Mutating a nanobody against MutT

The target is DNA mismatch repair protein MutT: MPIPDFIVEIRRKIGTDPLWLPGVKAAVTRENQGTEVLLVQRADNGKWTLPAGILEPGEEPAVGCMREVLEETGIEARVTKLAGIATTDLMVYPNGDQAQYLDIIFALEYFSGTAHVADDENLAVQWSKVDDLPADCPPKHRRAIEWALDNSPAPKFVT

The starting nanobody, numbered sequentially along its chain: EVQLVESGGGLVQPGGSLRLSCTASGMIDRILVMGWYRQAPGNQRELAATINSRGTTYYADSVKGRFTISRDKNTVYLQMNSLKPEDTAVYYCHLFALLSKRTFGIYWGQGTQVTVSS

A model of the two together, with the target as the first chain:
Amino acid sequence: MPIPDFIVEIRRKIGTDPLWLPGVKAAVTRENQGTEVLLVQRADNGKWTLPAGILEPGEEPAVGCMREVLEETGIEARVTKLAGIATTDLMVYPNGDQAQYLDIIFALEYFSGTAHVADDENLAVQWSKVDDLPADCPPKHRRAIEWALDNSPAPKFVT
Amino acid sequence: EVQLVESGGGLVQPGGSLRLSCTASGMIDRILVMGWYRQAPGNQRELAATINSRGTTYYADSVKGRFTISRDKNTVYLQMNSLKPEDTAVYYCHLFALLSKRTFGIYWGQGTQVTVSS
Repeated sequence: MPIPDFIVEIRRKIGTDPLWLPGVKAAVTRENQGTEVLLVQRADNGKWTLPAGILEPGEEPAVGCMREVLEETGIEARVTKLAGIATTDLMVYPNGDQAQYLDIIFALEYFSGTAHVADDENLAVQWSKVDDLPADCPPKHRRAIEWALDNSPAPKFVT
Repeated sequence: EVQLVESGGGLVQPGGSLRLSCTASGMIDRILVMGWYRQAPGNQRELAATINSRGTTYYADSVKGRFTISRDKNTVYLQMNSLKPEDTAVYYCHLFALLSKRTFGIYWGQGTQVTVSS
């Protein structure tokens, strides 16, 4: 996901210092001879992750989540539940910028579109079988997928 | 209905070994992931190791090279070698399973205490 303008402005004032920001993760699923989840391969580290992004000021989390999916992958998806909330690890980007996120995780159902690289932040986009995720999918992204797929409607959290 | 039965915890000296086991039972169509999380006093529950339906393993950096996860049918094992005091925690068996066509579930064991003290 491209760096939002409000972050660019903040970075002019604080440089690379750590930011605490609201973020979303999108577990978009479809049925295709089994359940598949939409993954993106990050350009900055090569890892396979859920589509994710920073919420804009004033943006509702579910709206921002659907926007990020469309912007990164070209997929239109509909939020079906709040899967949970957590925090991310501290992210240190190649340019030295640091951020950590409130991690708002949604389950979404595929509605339309063909998955493709739709921004400059990702190397690839794919549908992956949920029982055959890439080995380098990070544990918090794998947890988010489980939370999204779990049959309980109640959102998950860590205690 | 779905149940996880854990065993193998205990008290051990630093450098020692323990083997945990966890057996899943009940109406399960397919086991997708089994593994172990752990929680030390005052800390959050953290992932230690997992194994998926294809036999692919994942290890947290803190245990890599010392712990080995394996699976035989519905039973997952965690071989813990070169144990350190910082491995002291309650270890929870974790299951992510397909229960029927499109119904998934996450299940946890009751927890098994592992204590490493000199």

All structures and outcomes here come from computer prediction, and none has been measured in an experiment.

Q: What does L99M do in the nanobody's CDR3?

A: It is predicted to be highly damaging. L99 has no consistent contact with the target, yet with methionine the complex can no longer be placed reliably. The contacts do not explain this.

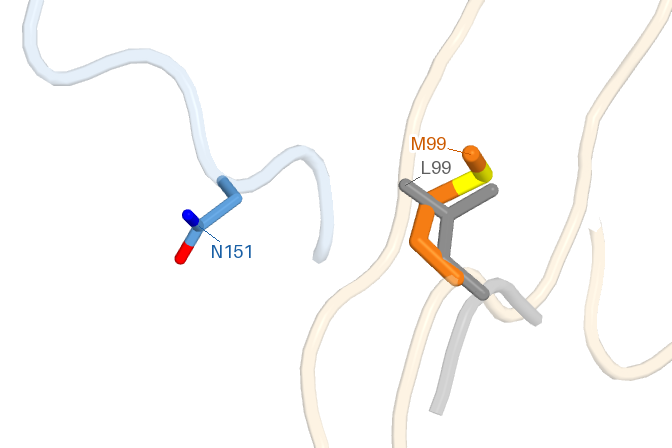
L99M near target N151, with the old side chain in gray, the new in orange and target residues in blue. The close-ups each come from a single predicted structure, whose polar contacts are dashed; the discussion ignores those that don't recur across predictions.

Q: How does T56P/R102K, in CDR2 and CDR3, fare?

A: It ranks far lower than the start, with no dependable binding arrangement. T56 only grazes target A135, while R102 packs against target E31 and forms a salt bridge with it. Lysine keeps the charge with less reach, and proline constrains the backbone, so either could be responsible.

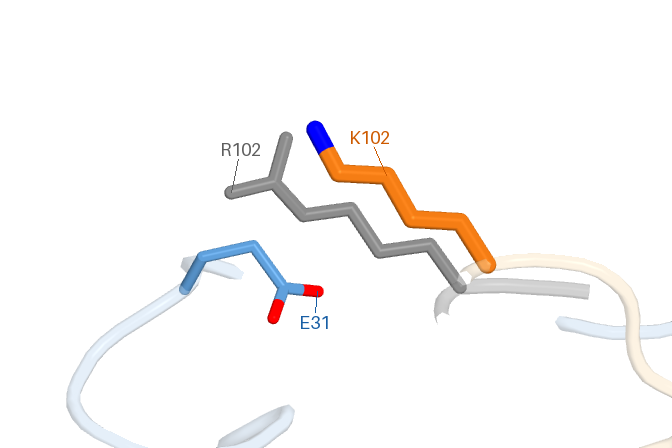
R102K beside target E31.

Q: What about N52K/I106H, also in CDR2 and CDR3?

A: The predicted effect is strongly negative, and the pose becomes uncertain. N52 just brushes target D131, but I106 lies against target E146, W147 and D150, with a backbone hydrogen bond to D150. A polar ring may fit poorly there, though this trial cannot separate the mutations.

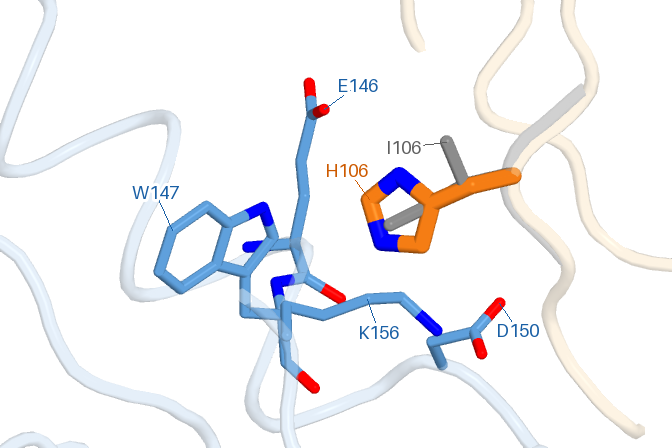
I106H overlaid on the earlier pose, with target E146, W147, D150 and K156.

Q: What comes of the neighboring CDR3 mutations T103N/F104Y?

A: The pair is computed to be favorable and becomes the best design so far. Where T103 packed against target N151, asparagine hydrogen-bonds to it. Tyrosine keeps the phenylalanine's packing on target V130 and L149 and its backbone bond with N151, and adds a hydrogen bond to target T35. Both plausibly help by pairing with polar groups already within reach.

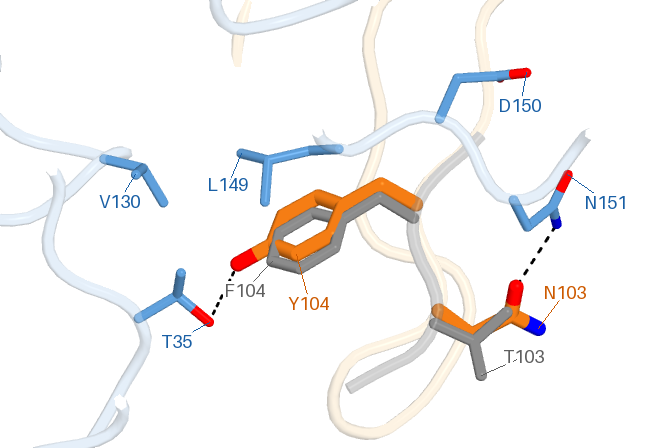
T103N/F104Y among target T35, V130, L149, D150 and N151.

Q: What happens with I106S?

A: It is predicted to impair binding severely, leaving no trustworthy pose. Serine could in principle still make the backbone bond to target D150, so the likelier loss is isoleucine's hydrophobic bulk against target W147 and its neighbors.

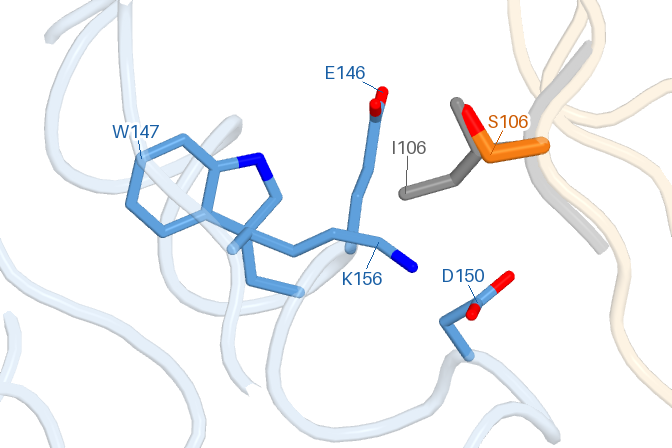
I106S superimposed on the earlier pose, with target E146, W147, D150 and K156.

Q: How does T50V in CDR2 compare?

A: It ranks lower than the best design so far. Valine, similar in shape but lacking the hydroxyl, loses threonine's faint contact with target R142. Meanwhile, the nanobody's N52 and S53 gain hydrogen bonds to target D131, and its Y58 packs on target A135. These gains leave the drop unexplained.

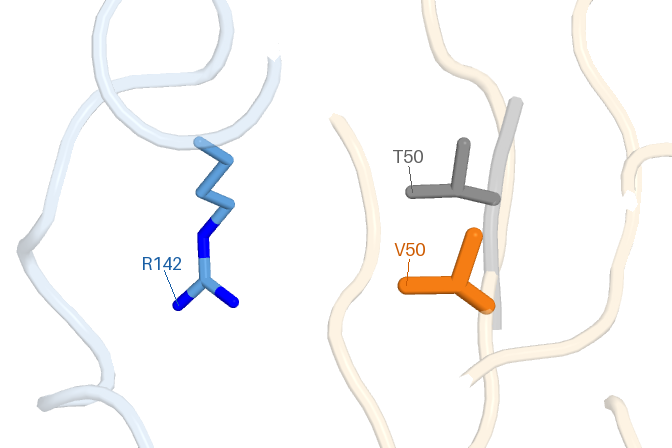
T50V near target R142.

Q: What is the effect of R54F/I106Q?

A: It is computed to be very unfavorable, with no convincing pose. Phenylalanine cannot make the salt bridge between CDR2's R54 and target D132, and glutamine puts a polar amide where isoleucine packed on target W147. The latter fits the I106S result, although neither mutation is isolated here.

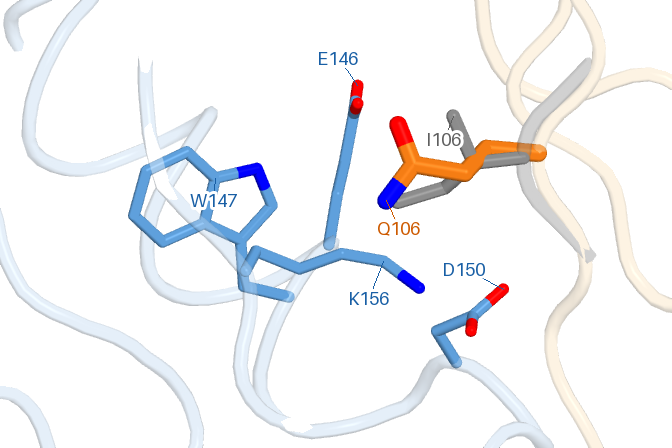
I106Q laid onto the earlier pose, with target E146, W147, D150 and K156.

Q: What does V33H do in CDR1?

A: The predicted effect is negative. V33 scarcely reaches target E146, whereas histidine packs against it and forms a hydrogen bond. The ring may be awkward to accommodate, but the contacts themselves show no cause.

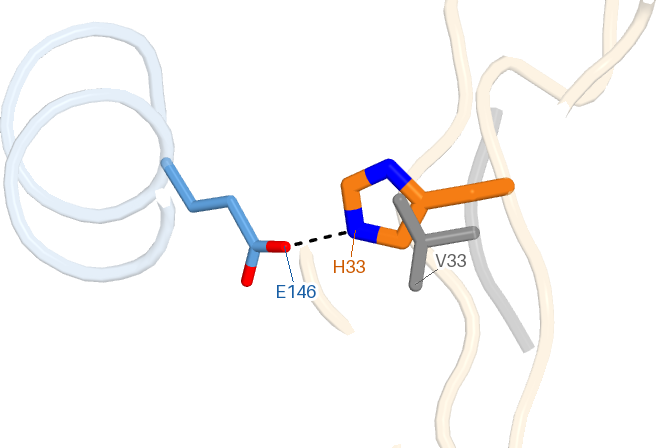
V33H beside target E146.

Q: How does Y104W fare?

A: It ranks far lower. Tryptophan still packs on target V130 and L149 and retains backbone bonding with target N151, but loses the contact with target T35. The original phenylalanine packed on T35 without a hydrogen bond, so the larger ring's fit may matter as well as the missing hydroxyl.

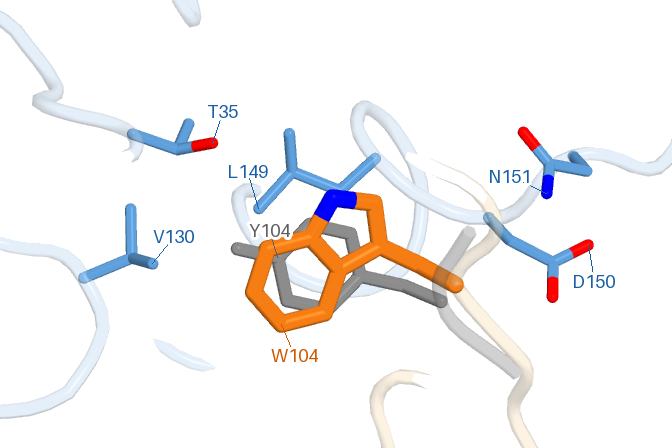
Y104W among target T35, V130, L149, D150 and N151.

Q: What about G105N/I106H in CDR3?

A: This pair is predicted to be very damaging, and the pose is unresolved. G105 had only a marginal contact with target D150. The known sensitivity of nanobody position 106 makes histidine the suspect, but asparagine may contribute.

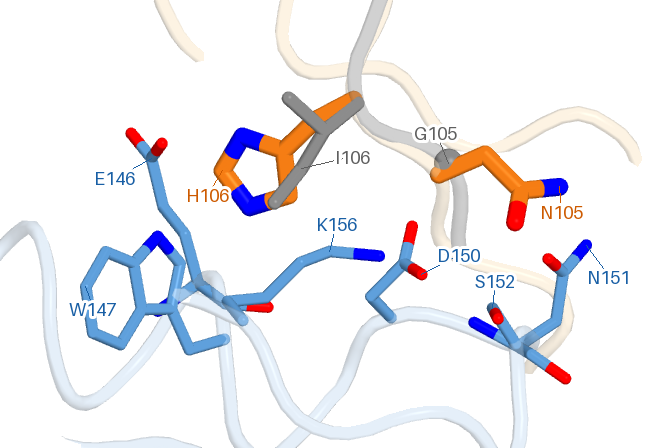
G105N/I106H overlaid on the earlier pose, with target E146, W147, D150, N151, S152 and K156.

Q: What follows from F96H in CDR3?

A: It is computed to be strongly unfavorable, with no reliable placement on the target. F96 rests against target E146 and L149. Histidine's ring is smaller and more polar, and probably covers this helical surface less well.

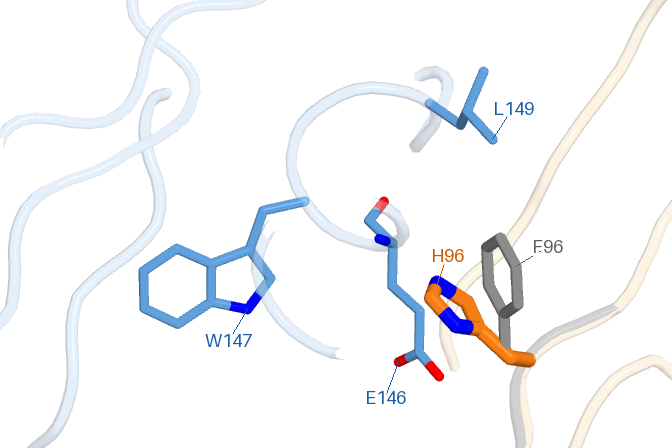
F96H superimposed on the earlier pose, with target E146, W147 and L149.

Q: What does R54Y/Y58V do in CDR2?

A: It is predicted to be tolerated, ranking about level, and is not carried forward. Y54 replaces the salt bridge to target D132 with packing on both D131 and D132. V58 gives up tyrosine's packing on target P139 and merely skims target R142. Neither original contact appears essential, though a gain could be masking a loss.

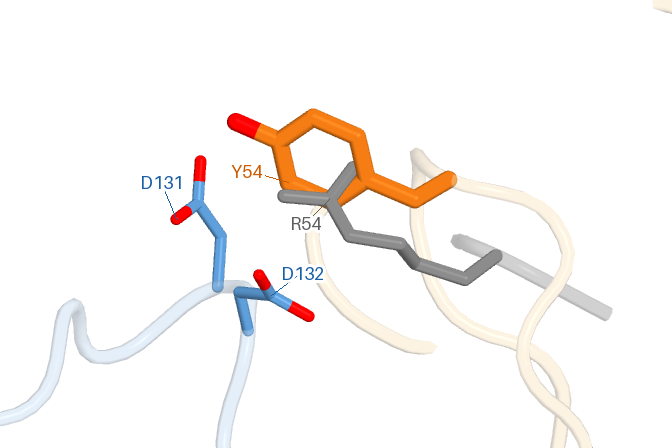
R54Y beside target D131 and D132.

Q: How does L32I/G105L, in CDR1 and CDR3, compare?

A: It is predicted to be advantageous and becomes the best design so far. I32 keeps leucine's contact with target D131 but loses that with V130. L105 packs on target N151 and S152, where glycine had no side chain to offer. That added surface is a plausible cause, though neither mutation is tested alone.

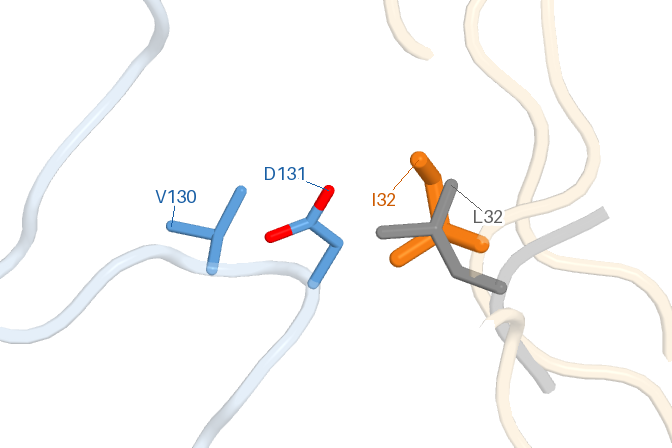
L32I beside target V130 and D131.

Q: What happens with F96Y/Y104L?

A: It ranks far lower and yields no credible pose. Both positions packed on target L149. Tyrosine adds a hydroxyl at 96, while leucine at 104 removes the aromatic ring and the hydrogen bond to target T35. Either could upset the shared patch.

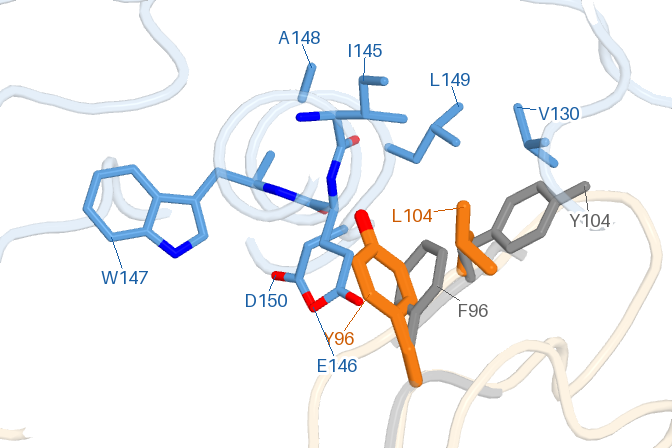
F96Y/Y104L laid onto the earlier pose, with target V130 and I145 through D150.

Q: What about R30Y/V33A in CDR1?

A: The predicted effect is sharply negative, and the pose is in doubt. Tyrosine cannot reproduce R30's salt bridge with target D131, while alanine trims a residue that hardly reached target E146. The lost charge is the more obvious explanation, but remains an inference.

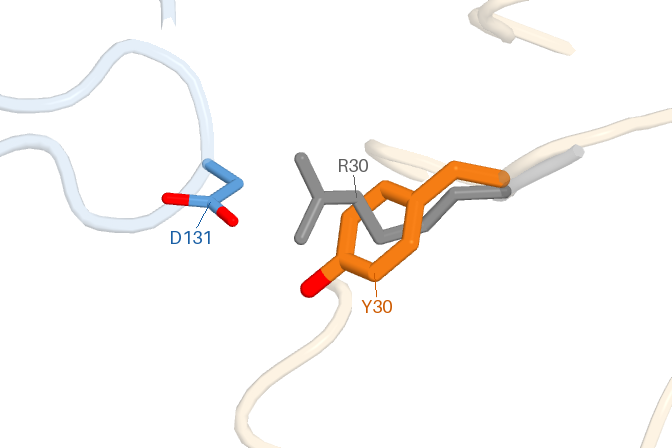
R30Y overlaid on the earlier pose, with target D131.

Q: What does V33D do?

A: It is predicted to improve binding and is kept. Aspartate replaces valine's slight contact with a negative charge near target E146, which would normally repel. Elsewhere, the nanobody's S53 gains a hydrogen bond to the backbone of target D131, and its R54 loses the salt bridge with target D132. A small repositioning may be involved, but the contacts offer no clear reason.

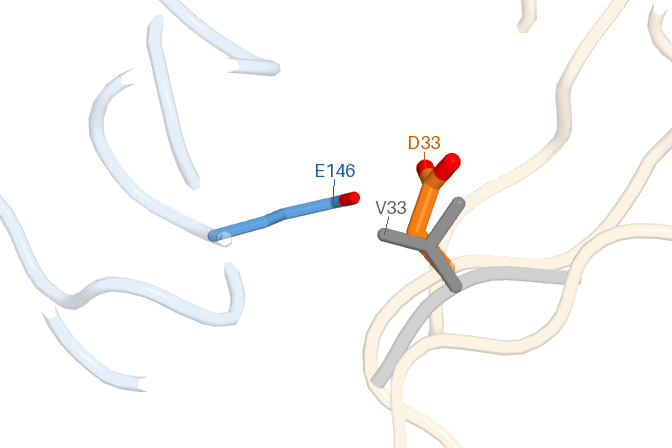
V33D beside target E146.

The best design overall carries L32I/V33D/T103N/F104Y/G105L and ranks far above the start, with a confidently predicted interface. Its sequence is: EVQLVESGGGLVQPGGSLRLSCTASGMIDRIIDMGWYRQAPGNQRELAATINSRGTTYYADSVKGRFTISRDKNTVYLQMNSLKPEDTAVYYCHLFALLSKRNYLIYWGQGTQVTVSS

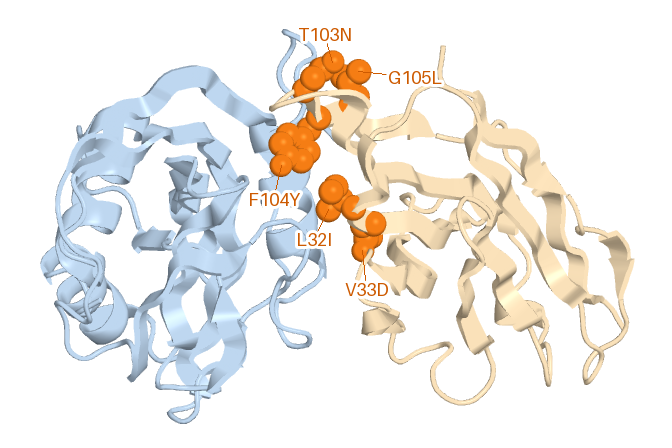
The final complex, with the target in pale blue, the nanobody in pale orange and mutated side chains as orange spheres.

The predictions favor a CDR3 that lays hydrophobic side chains along the target's helix from E146 to L149. That means phenylalanine at nanobody position 96 and isoleucine at 106, with H94 hydrogen-bonding to target E146. At 104 they favor tyrosine, which packs on target V130 and L149 while bonding to T35. The nanobody's N103 and L105, each introduced as part of a pair, meet target N151 with a hydrogen bond and packing, respectively.

At the target's acidic D131 and D132, the favored design has salt bridges from R30 and R54 to D131, supported by I32 and S53. The nanobody's R54 and Y58 look replaceable, at least together. Its position 33 prefers aspartate among the residues tried, despite the nearby like charge.

The predictions argue against polar residues at nanobody position 106, histidine at 96 or 33, and tryptophan at 104. They also discourage L99M and T50V, a reminder that residues with little target contact can still matter.